Nanobody variants against an alphaproteobacterial thioesterase

The starting design was a 126-residue nanobody (VHH) that sat with all three CDR loops against a set of strands and an adjoining loop of a thioesterase from Alphaproteobacteria. All structures here were predicted, and effects on binding were computed from them rather than measured. Numbering is sequential along each chain and follows no antibody scheme.

Target sequence: MTTQHEQSVILAPRTVHLGEFAGWQTWTGADPYESITGPFYFRELVEGQVECAFRAEHRHLNGAGAVHGGCFMTFADFCCFAIAWRALEGRGAVTVALEGDFLAAGREGDLITARGEILRAGAALIFVRGIIAASGRQALSFSGILKRF

Starting design: QVQLVESGGGLVQAGGSLRLSCAASGRISSIFDKGWYRQAPGKQRELVAAIALSGSTKYGDFVKGRFTISRGNAKNTVYLQMNSLSVEDTAVYYCAAIWFFRDSSGKWIVGEFTYWGQGTQVTVSS

A model of the two together, with the target as the first chain:
């Protein structure tokens, strides 16, 4: 999630109470772009580790029937914010770099999952990297840099 | 690129104990689930124990409570405490970095990409 200038504080995620991702957190409903392109979900594990996920549906597909590369990149951006959530300490942030290597296609019905880690969290910049898998196949290797306000 | 280095194998008498250690390193090694597999001569590699990032554990049926998988303070180290060993436990033990996901219903989804260590021999004498 990329926050805007009027939000020197990052939006708090909400807990999902129904469905496949009950108990997970999301910014759907508050983040306009993710509310259209997602929904995307994350959960915090022990010691601040984060898992991210969504179920690939028809709306996520490109014209060839695979998960759209832009959807993967939007999800990777979401993952950077989720992974960095504790390090942001409630401060707003923007994505200043995001790159990925596409390794395999995602298909309708796939459970898209992701994990990652913070490489460095300085005063202004947080460096994140991770992997996205589609039904257990490695689909994207990504890295990103967040600038916090 | 995940690298896995096992240690702690060796010769032990039946009824004895061993503790295996696995140090994982390399790019993004901390985000994989970890596990132990074993392979005896003439047999297929089989799951001994796995521990997910969530802390959930899974054991092969033959373990019968004798083995315990655990993670060190650093996410990149995993241990296998093996008690009450018998001759049937003689095998090469492999540390593995695995992608698997345990959903809220308890179902495991196991990824196709897995990294293996070189293995450490465990030999149990009668």
């Amino acid at each position: 999630m990329t926050t805007q200038h009027e939000q020197s504080v990052i939006l708090a995620p909400r807990t999902v109470h129904l469905g496949e991702f009950a108990g997970w957190q999301t910014w759907t409903g508050a983040d306009p772009y993710e509310s259209i392109t997602g929904p995307f979900y994350f959960r915090e594990l022990v010691e601040g580790q984060v898992e991210c996920a969504f179920r690939a549906e028809h709306r996520h597909l490109n014209g060839a029937g695979a998960v759209h590369g832009g959807c993967f990149m939007t999800f990777a951006d979401f993952c950077c914010f989720a992974i960095a959530w504790r390090a942001l300490e409630g401060r707003g942030a923007v994505t200043v770099a995001l790159e990925g290597d596409f390794l395999a296609a995602g298909r309708e019905g796939d459970l898209i999952t992701a994990r990652g880690e913070i490489l460095r969290a300085g005063a202004a910049l947080i460096f994140v990297r991770g992997i996205i898998a589609a039904s257990g196949r490695q689909a994207l290797s990504f890295s990103g840099i967040l600038k916090r306000f | 690129q995940v690298q896995l280095v096992e240690s702690g194998g060796g010769l032990v008498q039946a009824g004895g104990s061993l503790r295996l250690s696995c140090a994982a390193s390399g790019r993004i090694s901390s985000i994989f689930d970890k596990g132990w597999y074993r392979q005896a001569p003439g047999k297929q590699r089989e799951l001994v124990a796995a521990i997910a990032l969530s802390g959930s554990t899974k054991y092969g049926d033959f373990v019968k409570g004798r083995f315990t998988i655990s993670r060190g303070n650093a996410k990149n180290t995993v241990y296998l405490q093996m008690n009450s060993l018998s001759v049937e436990d003689t095998a090469v033990y492999y540390c593995a970095a695995i992608w698997f996901f345990r959903d809220s219903s308890g179902k495991w989804i196991v990824g196709e990409f897995t990294y293996w260590g070189q293995g450490t021999q465990v030999t149990v004498s009668s």

From the binder's CDR1, Ile28, Ile31 and Phe32 gathered around target Ile131, while Ser30 hydrogen-bonded to target Glu117 and Asp33 formed a salt bridge with target Arg115. Leu53 of CDR2 rested on the same arginine. In CDR3, Trp99 covered target Thr113 through Arg115, and Glu112 and Phe113 lay along target Gly136 through Gln138. Each round mutated the parent sequence, meaning the best design so far.

Round 1 combined R27F and F113L. Binder Arg27 had sat near the like charge of target Arg129, and Phe113 against target Gly136, Arg137 and Gln138. Engineered into the starting design, the mutations greatly tightened predicted binding, and both were carried forward. Phe27 lay on target Arg129 and Ile131, while Leu113 touched target Gln138 and made a backbone hydrogen bond with target Gly136. The added packing, the new bond or relief of charge repulsion may have helped, but neither mutation was tested alone.

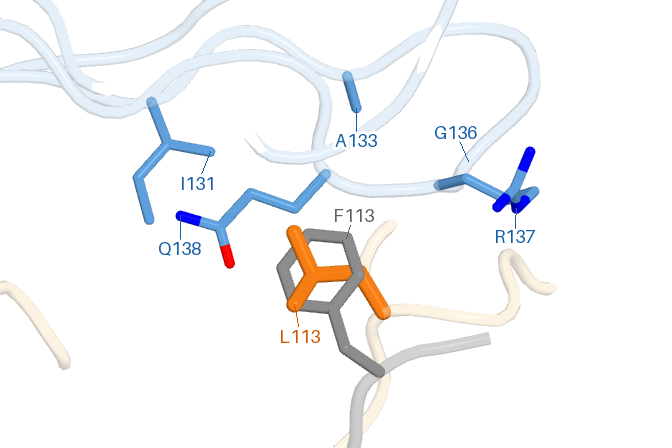
F113L beside target Ile131, Gly136, Arg137 and Gln138, with the old side chain gray, the new one orange and target residues blue. Throughout, dashed lines are the polar contacts of just the one model drawn; the discussion ignores those that don't recur across predictions.

Round 2 tried L113V, replacing the leucine that met target Gly136 and Gln138; binding dropped, per the model. Val113 held no steady contact, and binder Glu112 lost its own backbone bond to target Gly136. A shorter, beta-branched side chain probably supported this backbone pairing less well.

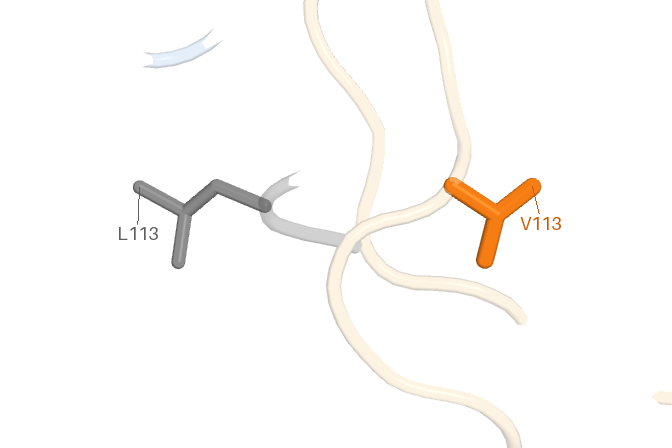
L113V, with the old binder laid onto the new pose.

Round 3 made L53Y in CDR2, where the leucine touched target Leu45 and Arg115. The expected effect on affinity was detrimental. Tyr53 kept both partners and added packing and a backbone hydrogen bond with target Gln49, so the contacts did not explain the result.

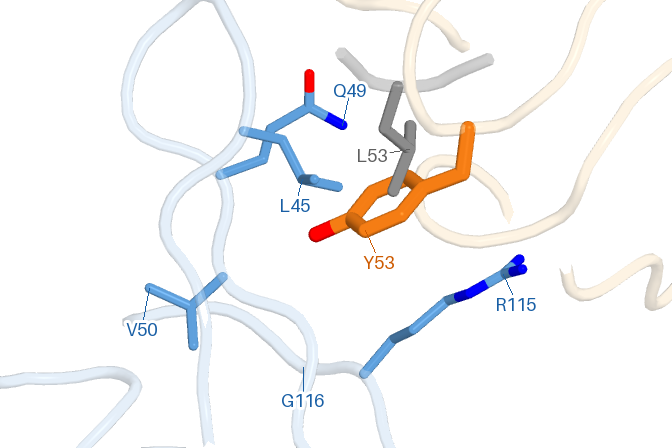
L53Y with target Leu45, Gln49 and Arg115.

Round 4 introduced L113Y at the leucine next to target Gly136 and Gln138. Built into the parent sequence, the mutation greatly loosened predicted binding. The nanobody could no longer be placed reliably on the target. A large ring tipped with a hydroxyl may have been hard to fit where the two backbones met.

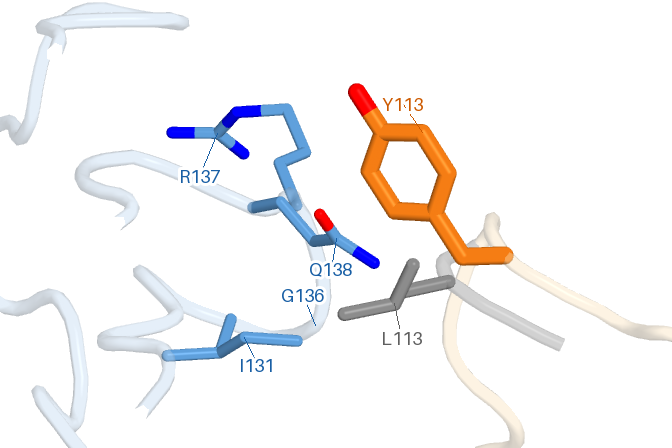
L113Y with target Ile131, Gly136, Arg137 and Gln138.

Round 5 tried F27R with F101W. In the parent sequence, Phe27 lay on target Arg129 and Ile131, and Phe101 on target Ser135 and Gly136. Modelled binding dropped sharply. Arg27 touched target Arg129, bringing like charges together again, and binder Ile28 lost target Gly130. Trp101 kept the old contacts and added target Leu111. The charge, the bulkier ring or both could have been responsible.

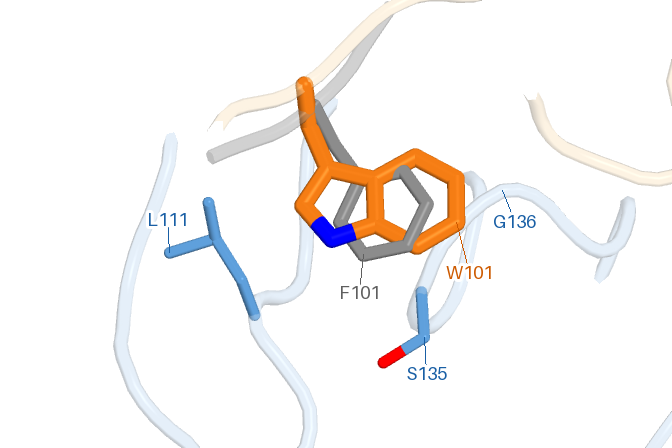
F101W with target Leu111, Ser135 and Gly136.

Round 6 paired I31E with L53N. Binder Ile31 had nestled against target Arg115, Gly116 and Ile131, with a backbone hydrogen bond to the arginine, and Leu53 against target Leu45 and Arg115. The predicted effect on affinity was strongly detrimental. No dependable binding mode emerged. Burying polar groups at two hydrophobic contacts was probably costly, even with an arginine near the new glutamate.

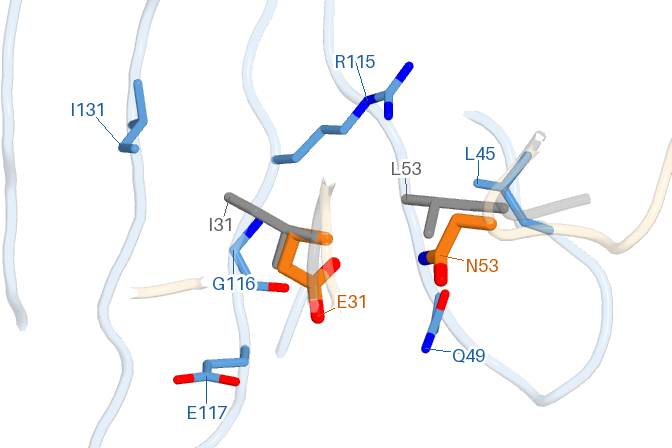
I31E and L53N, laid onto the earlier design's pose, with target Leu45, Arg115, Gly116 and Ile131.

Round 7 made R102W in CDR3, where the arginine only grazed target Trp24, Arg55 and Leu111. Added to the parent sequence, the mutation tightened predicted binding and was kept. Trp102 settled against target Trp24, Leu111 and Thr113. The broad indole likely suited this largely nonpolar patch better than a flexible, charged chain did.

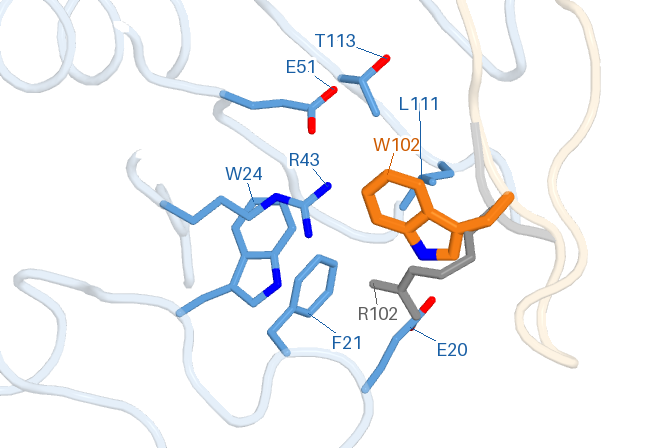
R102W with target Trp24, Arg43, Leu111 and Thr113.

Round 8 tried F27R with I28F. Binder Phe27 now touched only target Arg129, while Ile28 touched target Glu117, Arg129, Gly130 and Ile131. Binding rose, per the model, and both mutations entered the parent sequence. Phe28 covered target Arg129 through Ile131, and Arg27 lay against target Arg129 despite their like charges. A flat ring may fit well over a glycine, which leaves the strand exposed, though I28F was not isolated. Since Arg27 was tolerated here, F101W became the likelier culprit in round 5.

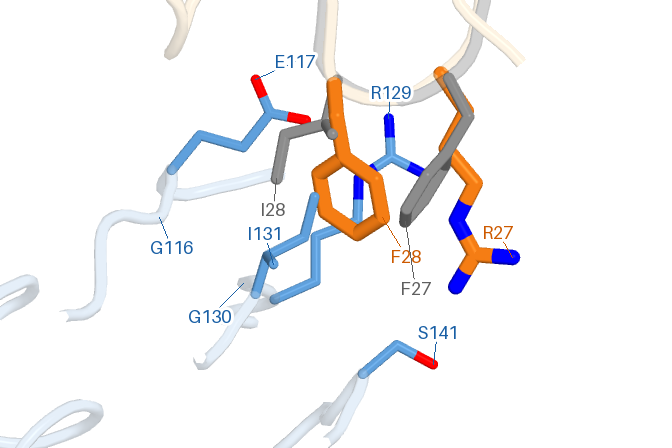
I28F and F27R with target Glu117, Arg129, Gly130 and Ile131.

Round 9 made F32Y, adding a hydroxyl to a CDR1 ring that rested on target Ile131. The computed effect on affinity was detrimental. Tyr32 left that residue to touch and hydrogen-bond with target Gln138. Binder Trp99 stopped packing against target Thr113, Glu112 lost target Arg137, and Leu113 lost its bond to target Gly136. Satisfying the hydroxyl apparently disturbed CDR3 by more than the new bond was worth.

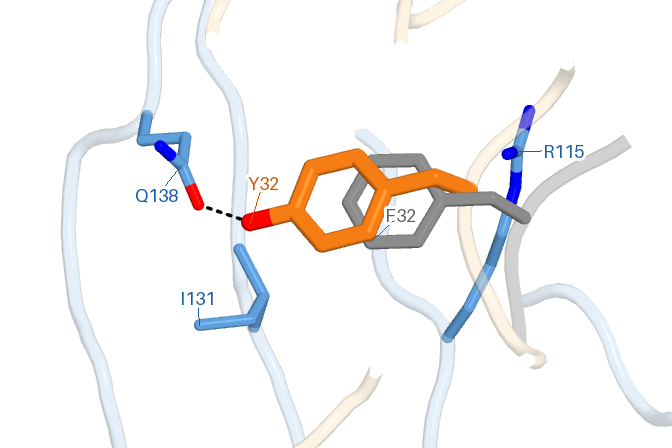
F32Y with target Arg115, Ile131 and Gln138.

Round 10 combined F28H and L53D. Binder Phe28 had covered target Arg129 through Ile131, and Leu53 had met target Leu45 and Arg115. Engineered into the parent sequence, the pair greatly loosened predicted binding. The nanobody's placement became uncertain, plausibly because hydrophobic packing had been weakened in CDR1 and CDR2 at once.

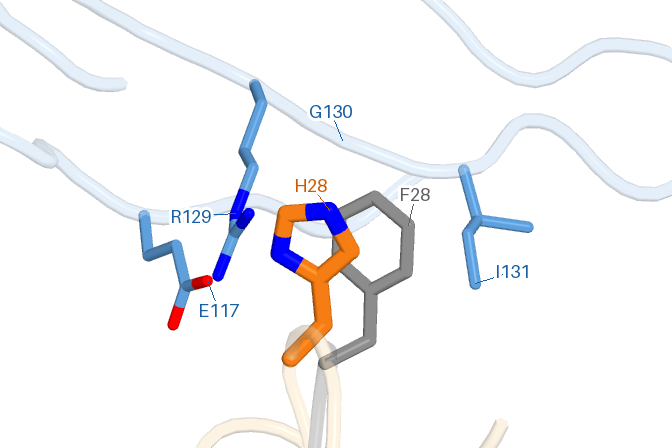
F28H, laid onto the earlier design's pose, with target Glu117, Arg129, Gly130 and Ile131.

Round 11 tried W99S. The binder's tryptophan had spanned target Thr113, Ala114, Arg115, Ile131 and Ala133 and hydrogen-bonded to the threonine. Modelled binding fell steeply. Ser99 bonded to the backbone of target Gly136, and binder Phe100 took over part of the vacated surface, but binder Glu112 and Leu113 both lost their bonds to that glycine. The indole seemed both to cover the strands and to hold the rest of CDR3 in position.

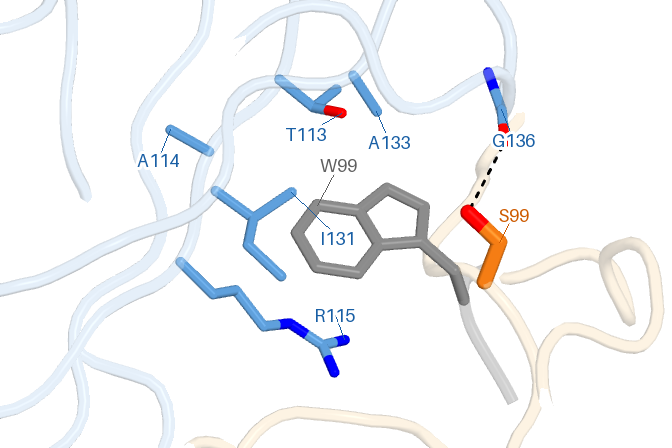
W99S with target Thr113, Arg115, Ile131, Ala133 and Gly136.

Round 12 paired F28Y with I31Q. Both old residues had touched target Ile131, with Phe28 also over target Arg129 and Gly130, and Ile31 over target Arg115 and Gly116. The expected effect on affinity was severely detrimental. The model gave no trustworthy complex. As in round 6, a polar residue at binder position 31 was a plausible cause, although the tyrosine hydroxyl could also have contributed.

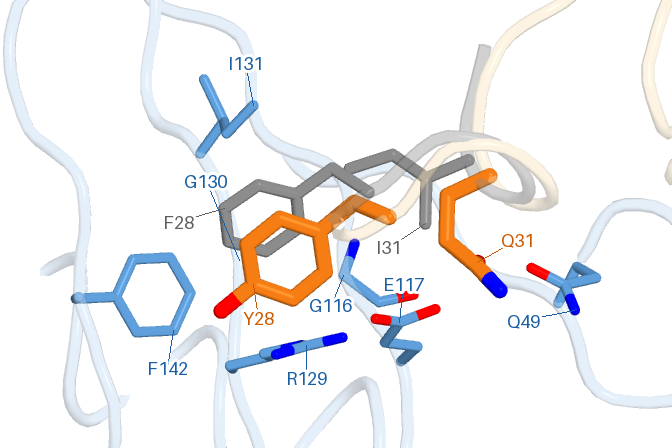
F28Y and I31Q, laid onto the earlier design's pose, with target Gly116, Glu117, Arg129, Gly130 and Ile131.

Round 13 combined I31T and S54L. Binder Ile31 had sat on target Arg115, Gly116 and Ile131, whereas Ser54 only brushed target Leu45 and Val46. Placed in the parent sequence, the mutations loosened predicted binding by a wide margin, and no reliable pose was found. Threonine keeps isoleucine's branching but is smaller and polar, so branching alone may not have been enough, though S54L could not be cleared of blame.

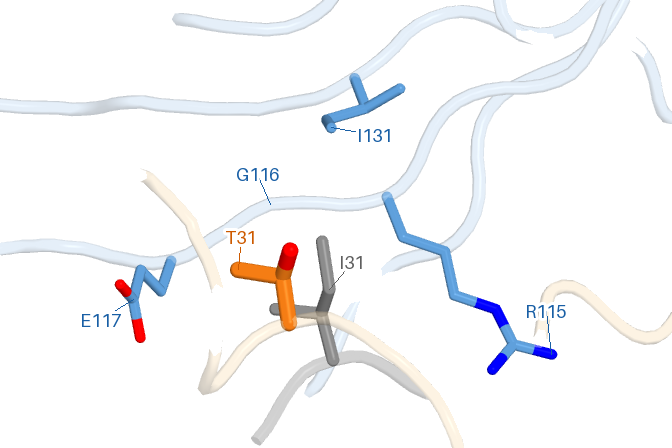
I31T with target Arg115, Gly116, Glu117 and Ile131.

Round 14 tried W99D with L113Q. Binder Trp99 had covered the strands around target Thr113 and Ile131, and Leu113 had met target Gly136 and Gln138. Binding dropped heavily, per the model, which could not settle on an arrangement for the complex. Both positions had already proved sensitive alone, and polar replacements probably gave up needed nonpolar contact.

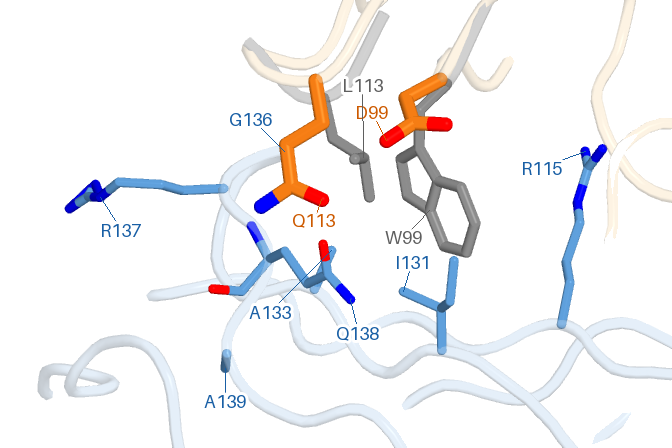
W99D and L113Q, laid onto the earlier design's pose, with target Arg115, Ile131, Ala133, Gly136 and Gln138.

Round 15 made F101V and E112P. Binder Phe101 had lain on target Ser135 and Gly136, while Glu112 paired with that glycine's backbone and touched target Arg137. The predicted effect on affinity was detrimental. Val101 reached only target Ser135, Pro112 touched target Gly136 without a hydrogen bond, and binder Leu113 lost its hold on target Gly136 and Gln138. Proline restricts the backbone and lacks an amide hydrogen, which may have undone the pairing, but the smaller valine could also have mattered.

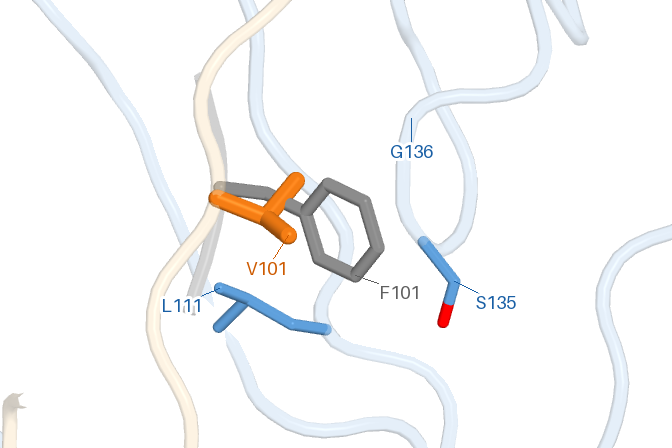
F101V with target Leu111, Ser135 and Gly136.

Round 16 combined W102L and L113P. Binder Trp102 had rested on target Trp24, Leu111 and Thr113, and Leu113 had engaged target Gly136 and Gln138. Introduced into the parent sequence, the pair loosened predicted binding. Leu102 only skimmed target Arg43, Pro113 made no lasting contact, and the pose shifted, with binder Phe101 moving to target Trp24 and Glu51. Losing both footholds probably let CDR3 slide.

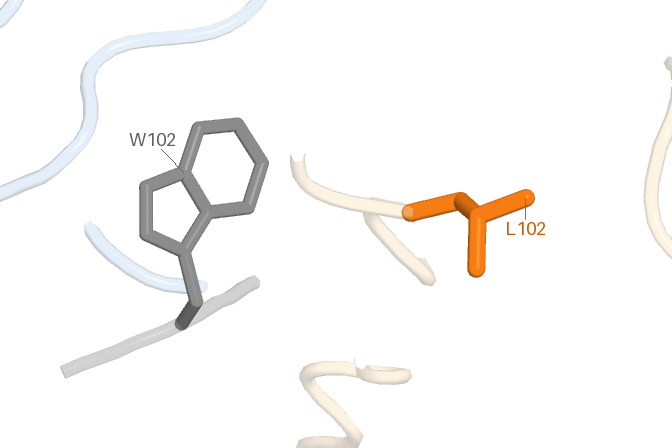
W102L, with the old binder laid onto the new pose.

Round 17 tried S54V with W99Q. Binder Ser54 had scarcely reached target Leu45 and Val46, while Trp99 had covered target Thr113 through Arg115, Ile131 and Ala133. Modelled binding dropped sharply. Val54 met target Leu45, but Gln99 made only glancing contacts. Binder Ser30 and Glu112 lost their hydrogen bonds to the target, and binder Phe32 came off target Ile131. Given round 11, the missing indole was the likelier cause.

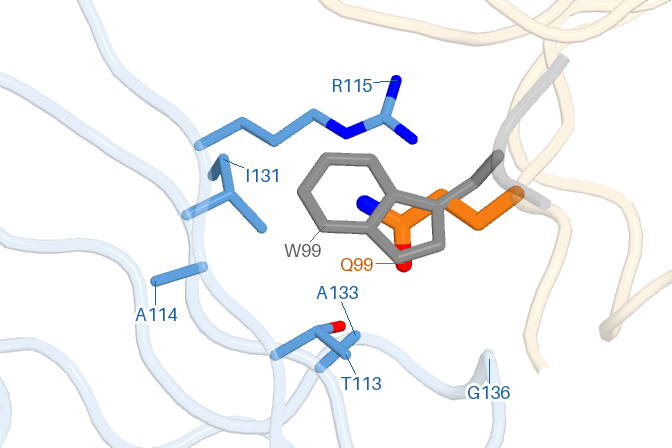
W99Q with target Thr113, Arg115, Ile131, Ala133 and Gly136.

The best design overall was the one from round 8, which was predicted to bind far better than the start. It carried I28F, R102W and F113L, with position 27 back at its original arginine.

Final design: QVQLVESGGGLVQAGGSLRLSCAASGRFSSIFDKGWYRQAPGKQRELVAAIALSGSTKYGDFVKGRFTISRGNAKNTVYLQMNSLSVEDTAVYYCAAIWFFWDSSGKWIVGELTYWGQGTQVTVSS

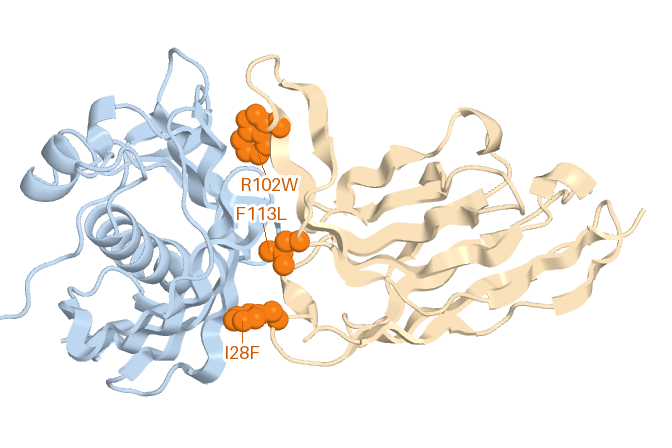
The whole final complex, with the target pale blue, the binder pale orange and the side chains that differ from the start as orange spheres.

The predictions favored a binder that laid hydrophobic side chains across the target's strands. In CDR3, that meant tryptophan at 99, over target Thr113 through Arg115 and Ile131, and tryptophan at 102, against target Trp24 and Leu111. Leucine was preferred to valine or tyrosine at binder position 113, where it joined Glu112 in backbone pairing with target Gly136, and binder Phe101 lay on the same loop. In CDR1, the favored designs surrounded target Ile131 with Phe28, Ile31 and Phe32, although the evidence for positions 28 and 31, as for 101 and 112, came only from paired mutations. In CDR2, leucine at 53 was preferred against target Leu45 and Arg115. Binder Ser30 and Asp33 supplied polar contacts to target Glu117 and Arg115 but were never varied, and binder position 27 could accommodate arginine.

The predictions disfavored small or polar replacements for binder Trp99 and tyrosine at 32, 53 or 113, even where it added a hydrogen bond. Less directly, they also argued against polar residues at binder positions 28, 31 and 53, a change of size at 101, and proline at 112 or 113.